A nanobody against a Burkholderiaceae phage head-tail adaptor

The surface covered by the nanobody on this phage head-tail adaptor, from Burkholderiaceae, consisted of a stretch of β-strands and a neighbouring helical region. It presented aliphatic side chains and threonines, interspersed with charged residues and accessible backbone groups.

Target sequence: MSAALRGGTLTRGISVQTRTTQRDSFGQQVLGWIELKQVYAAIEALTGSEREAAMSISTDISHRITVRYDDIWSDPKTVATYRIVYGTRLFNVNAALNIDEANRVVELLCTEGLTYG

Starting nanobody: EVQLVESGGGVVQPGGSLRLSCAASGSTSSINVRYWYRQAAGIERELIATIYSDGALTYVDSVKGRFTISRDNSENTMYLQMNSLRAEDTGLYYCAAAVRGSGGYEVYWGQGTLVTVSS

Here is the predicted structure of the unmutated complex.
Amino acid sequence: MSAALRGGTLTRGISVQTRTTQRDSFGQQVLGWIELKQVYAAIEALTGSEREAAMSISTDISHRITVRYDDIWSDPKTVATYRIVYGTRLFNVNAALNIDEANRVVELLCTEGLTYG
Amino acid sequence: EVQLVESGGGVVQPGGSLRLSCAASGSTSSINVRYWYRQAAGIERELIATIYSDGALTYVDSVKGRFTISRDNSENTMYLQMNSLRAEDTGLYYCAAAVRGSGGYEVYWGQGTLVTVSS
């Protein structure tokens, strides 16, 4: 059942970040993260058949993060470079699904605990 | 490909003002997010202000109310207006830009412009 989201269900502030190269104090390049946007989201653990369906994408997928549509989600290759930060929790984004192709709600299938993609 | 050049740094007394510029050239229409960072001696580079493609702005708490990020109508130059400067604002100021490419973002950095706040 597809649920239409209202403002009251997206309550968790998250940081959407992508990989970048930064330089340390010796001028050497190191991998870092840069924030693309701050958005509100719902964060839900996958269970049962939902997790089994998600395993066709990656066996480590553990969570569904729901956000409003934004063009940052529109390209699958780009989305695969993202991480989500919620407080101390980190999520690697594996896929973004544009619900009903309506450009209103996007579901992100994510793996928790990874800082690398 | 994008090139970024900062200017406007200098020496200023506490309480003074300074405006930094970040001129962008190259594929500037592809820039999605623009940033100002600063780096004090011996400290890792700190994000201080962001301007998103939709015009939304964010600031780190230590500069809120004192610094204003903006860009011109052509979006080729970004500014950082710095007011009520303090000694702790001393550092090398960098602009950065995130550009969407196929399969990811590329982040470009300027060379930095030095700001010194001293009496």
């Amino acid at each position: 059942m597809s649920a239409a989201l209202r403002g009251g269900t997206l309550t968790r502030g998250i940081s959407v970040q992508t990989r970048t190269t930064q330089r340390d104090s010796f001028g050497q390049q190191v991998l870092g993260w840069i924030e693309l946007k701050q958005v509100y989201a719902a964060i839900e653990a996958l269970t049962g058949s939902e997790r089994e369906a998600a395993m066709s994408i990656s066996t480590d997928i553990s969570h569904r993060i729901t956000v409003r549509y934004d063009d940052i989600w529109s390209d699958p290759k780009t989305v695969a470079t993202y991480r989500i930060v919620y407080g101390t929790r980190l999520f690697n984004v594996n896929a973004a699904l544009n619900i009903d192709e309506a450009n209103r709600v996007v579901e992100l299938l994510c793996t928790e605990g990874l800082t690398y993609g | 490909e994008v090139q970024l050049v900062e200017s406007g740094g200098g020496v200023v007394q506490p309480g003074g003002s300074l405006r930094l510029s970040c001129a962008a050239s190259g594929s500037t229409s592809s820039i999605n997010v623009r940033y100002w960072y600063r780096q004090a001696a011996g400290i890792e580079r700190e994000l201080i202000a962001t301007i998103y493609s939709d015009g939304a702005l964010t600031y780190v708490d230590s500069v809120k109310g004192r610094f204003t990020i903006s860009r011109d109508n052509s979006e080729n130059t970004m500014y950082l207006q710095m007011n009520s400067l303090r000694a702790e604002d001393t550092g090398l100021y960098y602009c950065a830009a995130a550009v969407r490419g196929s399969g990811g973002y590329e982040v470009y950095w300027g060379q930095g412009t030095l700001v010194t706040v001293s009496s």

Residues were numbered sequentially along each chain, without an antibody numbering scheme. All structures and outcomes were computed predictions, and binding was never measured.

At the start, nanobody V33 and Y35 in CDR1, framework Y37 and Y52 in CDR2 lay along the target strand from I34 to K37. CDR3 reached from the strands to target D71 and T78 in the helical region, and framework W109 hydrogen-bonded to the backbone of target T21. Each mutant was compared with the parent sequence, meaning the best design up to that point.

1. Y35A and G103E were introduced together. Y35 had rested on target I34 and hydrogen-bonded to the E35 backbone, while G103 in CDR3 had grazed target D75, K77, T78 and T81. The mutant underperformed severely in silico and could not be placed reliably on the target. Loss of the tyrosine contacts or crowding by the glutamate could have been responsible, but the pairing did not separate them.

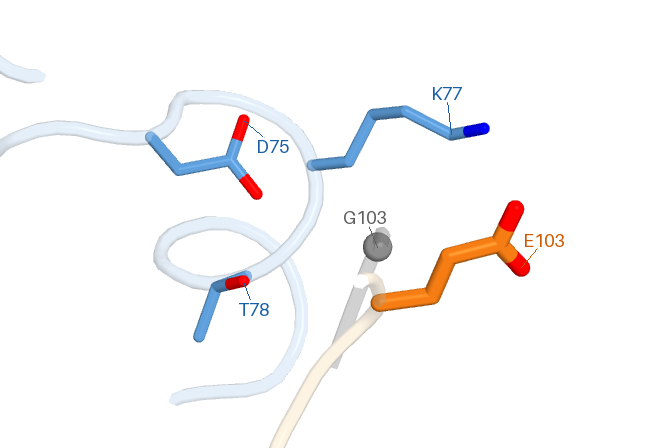
The G103E replacement, with the old residue in gray, the new side chain in orange and target D75, K77 and T78 in blue. The close-ups each come from a single predicted structure, whose polar contacts are dashed; the text goes by what most predictions agree on, which may be fewer bonds.

2. Y105S replaced a CDR3 tyrosine that lay against target T18, L36, T78 and Y82. By the model, this mutant was far less likely to bind. No dependable binding arrangement emerged, probably because serine was too small to bridge the strands and the helical region as the ring had.

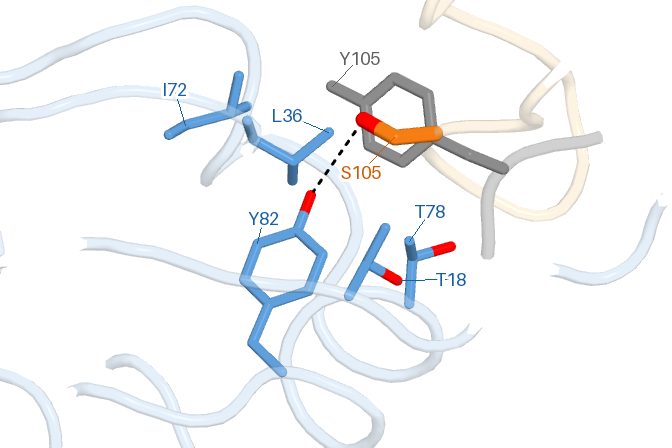
Y105S beside target T18, L36, I72, T78 and Y82.

3. Y35L exchanged the tyrosine that contacted target I34 and the E35 backbone for an aliphatic residue. It fell far behind the parent sequence in silico, and its position on the target was uncertain. Hydrophobic character alone was apparently insufficient, since leucine offered neither the ring nor its hydrogen-bonding hydroxyl.

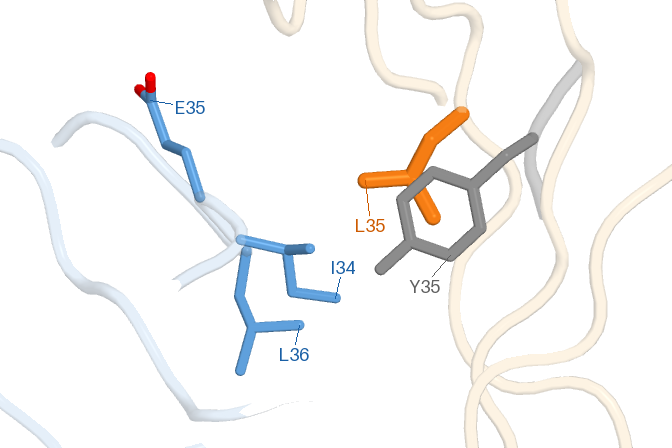
Y35L with target I34, E35 and L36.

4. S30N and N32F altered two CDR1 residues that had no persistent contact with the target. The mutant outperformed the parent sequence in silico, and both replacements were carried forward. F32 settled against target L36 and I72, whereas N30 remained unengaged. A ring covering these hydrophobic side chains was a plausible source of the gain, although neither replacement was tested alone.

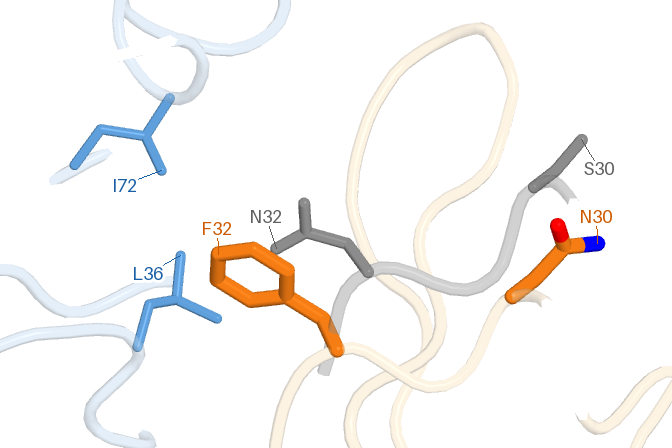
N32F and S30N, shown with target L36 and I72.

5. V107L lengthened a CDR3 side chain that sat on target T20 and I34. The model judged the mutant more likely to bind, and it became the parent sequence. L107 kept the same partners, while nanobody Y37 lost contact with target I34. Leucine may have fitted the patch more closely, but the contacts alone did not explain the improvement.

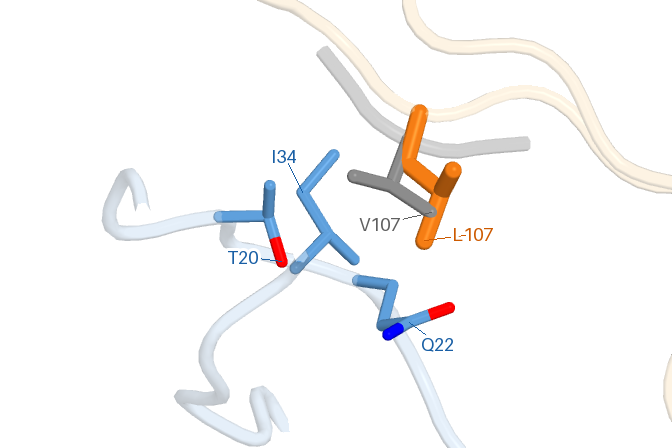
V107L near target T20, Q22 and I34.

6. V33K put a positive charge in place of a CDR1 valine that touched target L36. Predicted binding became much less likely, and no reliable complex was obtained. A long, charged side chain was presumably hard to accommodate at a close hydrophobic contact.

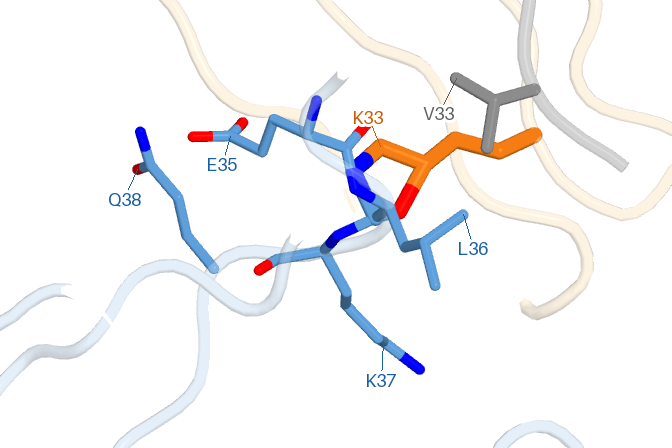
V33K alongside target E35, L36, K37 and Q38.

7. R100Y replaced the CDR3 arginine that formed a salt bridge with target D71 and a hydrogen bond to its backbone. In silico, the mutant underperformed by a wide margin. Y100 hydrogen-bonded to target D75 instead, and the bonds from nanobody Y52 to target Q38 and from the nanobody G104 backbone to target T78 disappeared. The new bond evidently could not compensate for these losses and the missing charge pair.

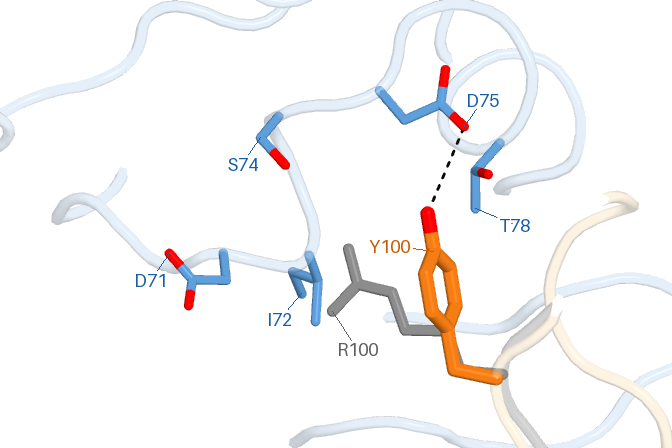
R100Y with target D71, I72, S74, D75 and T78.

8. V33F placed an aromatic ring where valine had met target L36. This mutant was far less likely to bind, according to the model, which found no convincing placement for it. Because phenylalanine is also hydrophobic, the result suggested a limit on size or shape.

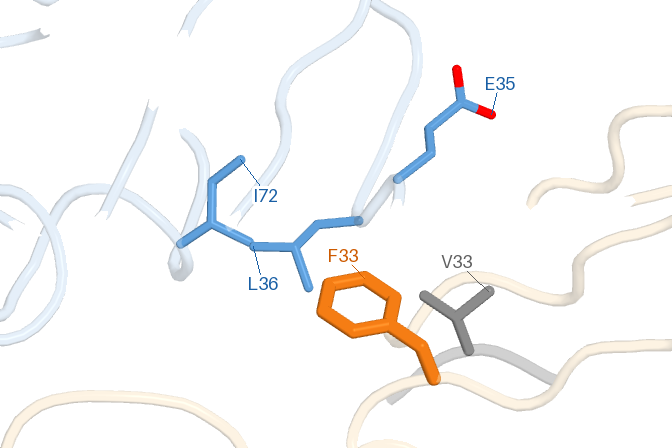
V33F and target E35, L36 and I72.

9. A98L enlarged a CDR3 residue that only brushed target I34 and L36. It outperformed the parent sequence in silico and was retained. L98 made full contact with both residues and also reached target T18, probably filling space over the strands that alanine had left empty.

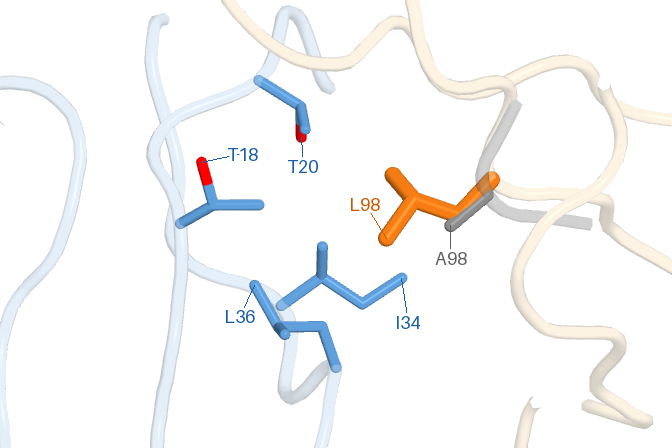
A98L beside target T18, T20, I34 and L36.

10. S53G removed a CDR2 side chain in marginal contact with target K37. The modelled likelihood of binding was essentially unchanged, and the parent sequence was kept. G53 made no lasting contact, suggesting that the serine had contributed little.

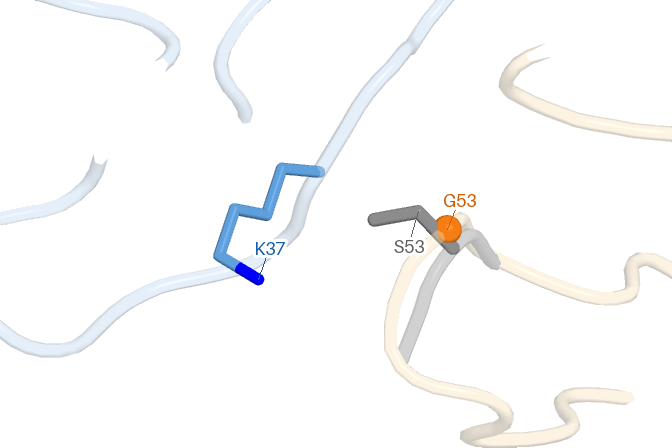
S53G with target K37.

11. V33I added a single carbon to the valine lying against target L36. The mutant underperformed heavily in silico. I33 still touched L36, but nanobody L98 lost its packing against target T18 and L36, as did nanobody Y52 against target E35. Even this small increase in bulk appeared to disturb the seating of neighbouring residues.

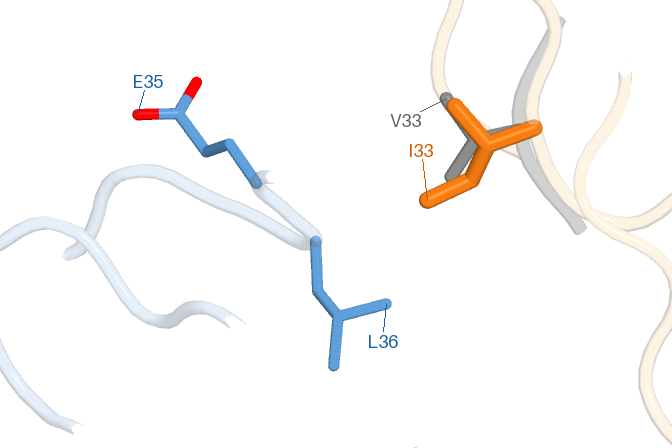
V33I next to target E35 and L36.

12. V33E was combined with Y52L. V33 had contacted target L36, while Y52 had lain along target E35 to Q38 and hydrogen-bonded to both E35 and Q38. By the model, binding was much less likely, and the complex had no trustworthy arrangement. Glutamate may have been too large and polar for its site, and leucine could not reproduce the tyrosine's hydrogen bonds, but their separate effects were unknown.

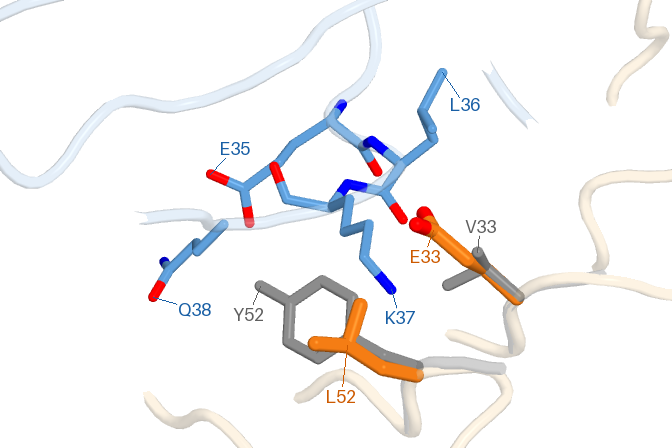
Y52L and V33E, superimposed on the pose of the parent sequence, with target E35, L36, K37 and Q38.

13. V99S made a CDR3 residue polar at a position with no regular target partner. The mutant performed on a par with the parent sequence in silico and was not adopted. S99 likewise stayed free of the target, and although nanobody L98 lost contact with target L36, that loss seemed tolerable here.

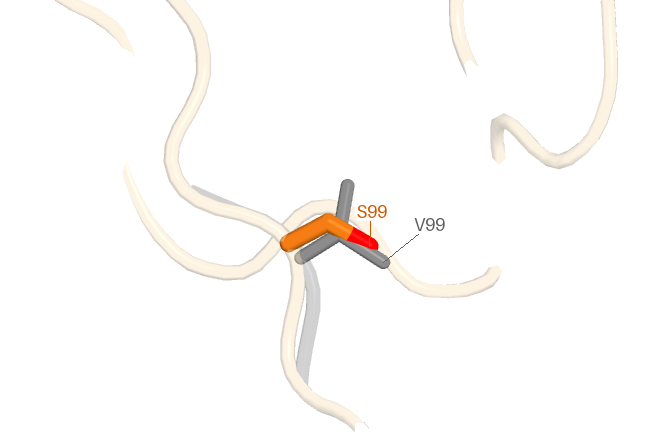
V99S, with no target residue near enough to be drawn.

14. S102P introduced proline at a CDR3 position that did not consistently touch the target. The model rated it about as likely to bind as the parent sequence, which was retained. P102 gained no contact, and the loop apparently accepted the more constrained backbone without benefit.

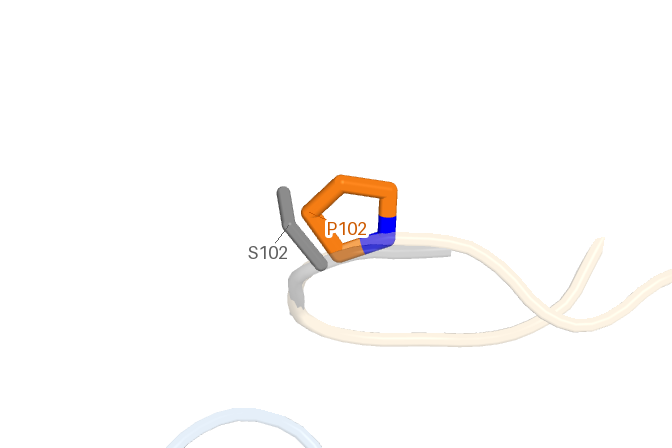
S102P, with no target residue within drawing range.

15. Y35F removed only the hydroxyl from the tyrosine that met target I34 and bonded to the E35 backbone. The result was a large drop in predicted likelihood of binding. F35 stayed on I34 without the hydrogen bond, while nanobody V33 parted from target L36, and nanobody L98 from target T18 and L36. The hydroxyl, also absent in Y35A and Y35L, probably held this part of the nanobody in register with the strand.

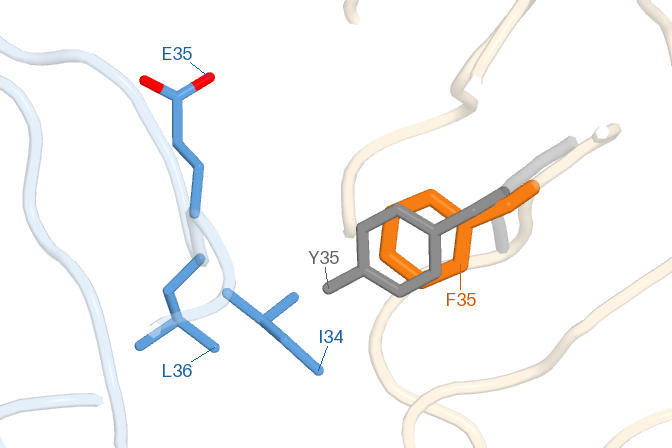
Y35F alongside target I34, E35 and L36.

16. L98V and R100Y were made together. L98 had covered target T18, I34 and L36, and R100 had engaged target D71 through packing, a salt bridge and a hydrogen bond to its backbone. The mutant greatly underperformed in silico and could not be positioned with confidence. R100Y had already been damaging alone in an earlier parent sequence, so any added cost of shortening L98 remained unresolved.

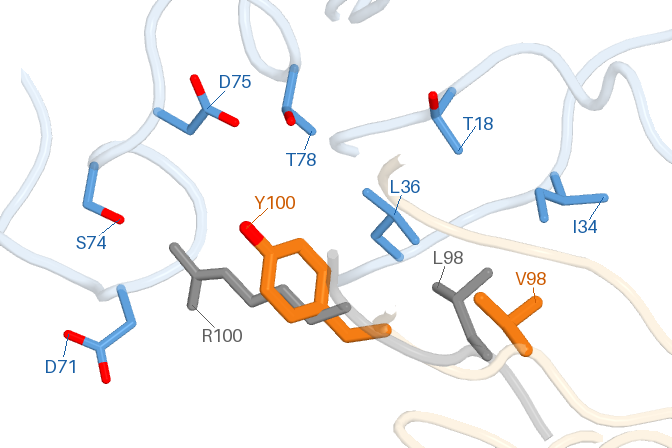
L98V and R100Y with target T18, I34, L36, D71, S74, D75 and T78.

17. R100F substituted a nonpolar ring for the arginine paired with target D71. The model found this mutant far less likely to bind. F100 merely skimmed target T78, and the nanobody G104 backbone lost its hydrogen bond to that residue. As with R100Y, this suggested that the arginine's hold on D71 also positioned the adjoining loop.

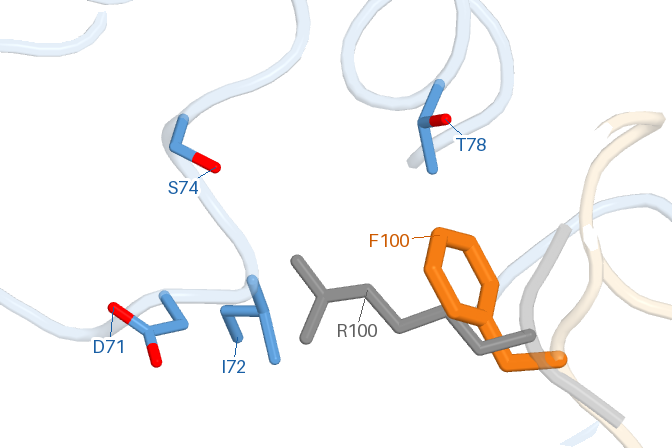
R100F near target D71, I72, S74 and T78.

The best design overall was mutant 9, which carried S30N, N32F, A98L and V107L. It far outperformed the starting nanobody in silico, although its interface was predicted with only moderate confidence.

Final nanobody: EVQLVESGGGVVQPGGSLRLSCAASGSTSNIFVRYWYRQAAGIERELIATIYSDGALTYVDSVKGRFTISRDNSENTMYLQMNSLRAEDTGLYYCAALVRGSGGYELYWGQGTLVTVSS

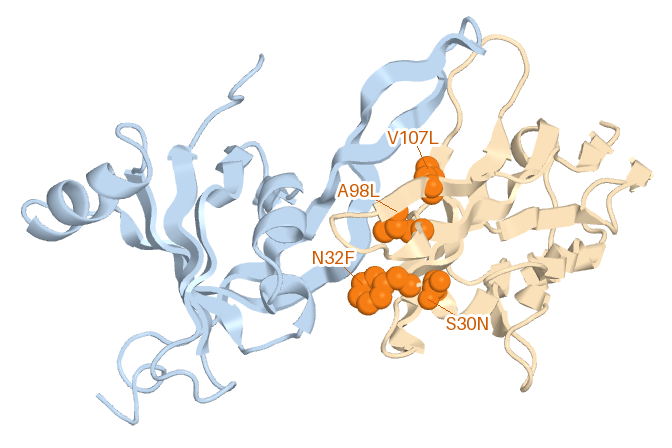
The final complex, with the target in pale blue, the nanobody in pale orange and the side chains that differ from the start as orange spheres.

Taken together, the predictions favored hydrophobic coverage of the strand surface around target T18, T20, I34 and L36. Leucines at nanobody positions 98 and 107 suited this patch, and the rings of F32 (tested only alongside N30) and Y105 linked it to the helical region. The favored polar anchors were the hydroxyl of nanobody Y35 on the backbone of target E35, and nanobody R100 on target D71. These were accompanied by bonds from nanobody Y52 to target E35 and Q38, and from the nanobody G104 backbone to target T78, whose individual worth was not isolated. At nanobody position 33, the predictions favored the small valine over every larger or charged residue tried. They argued against removing the Y35 hydroxyl, trading R100 for an aromatic residue or reducing Y105 to serine, and were indifferent to the replacements tried at the peripheral positions 53, 99 and 102.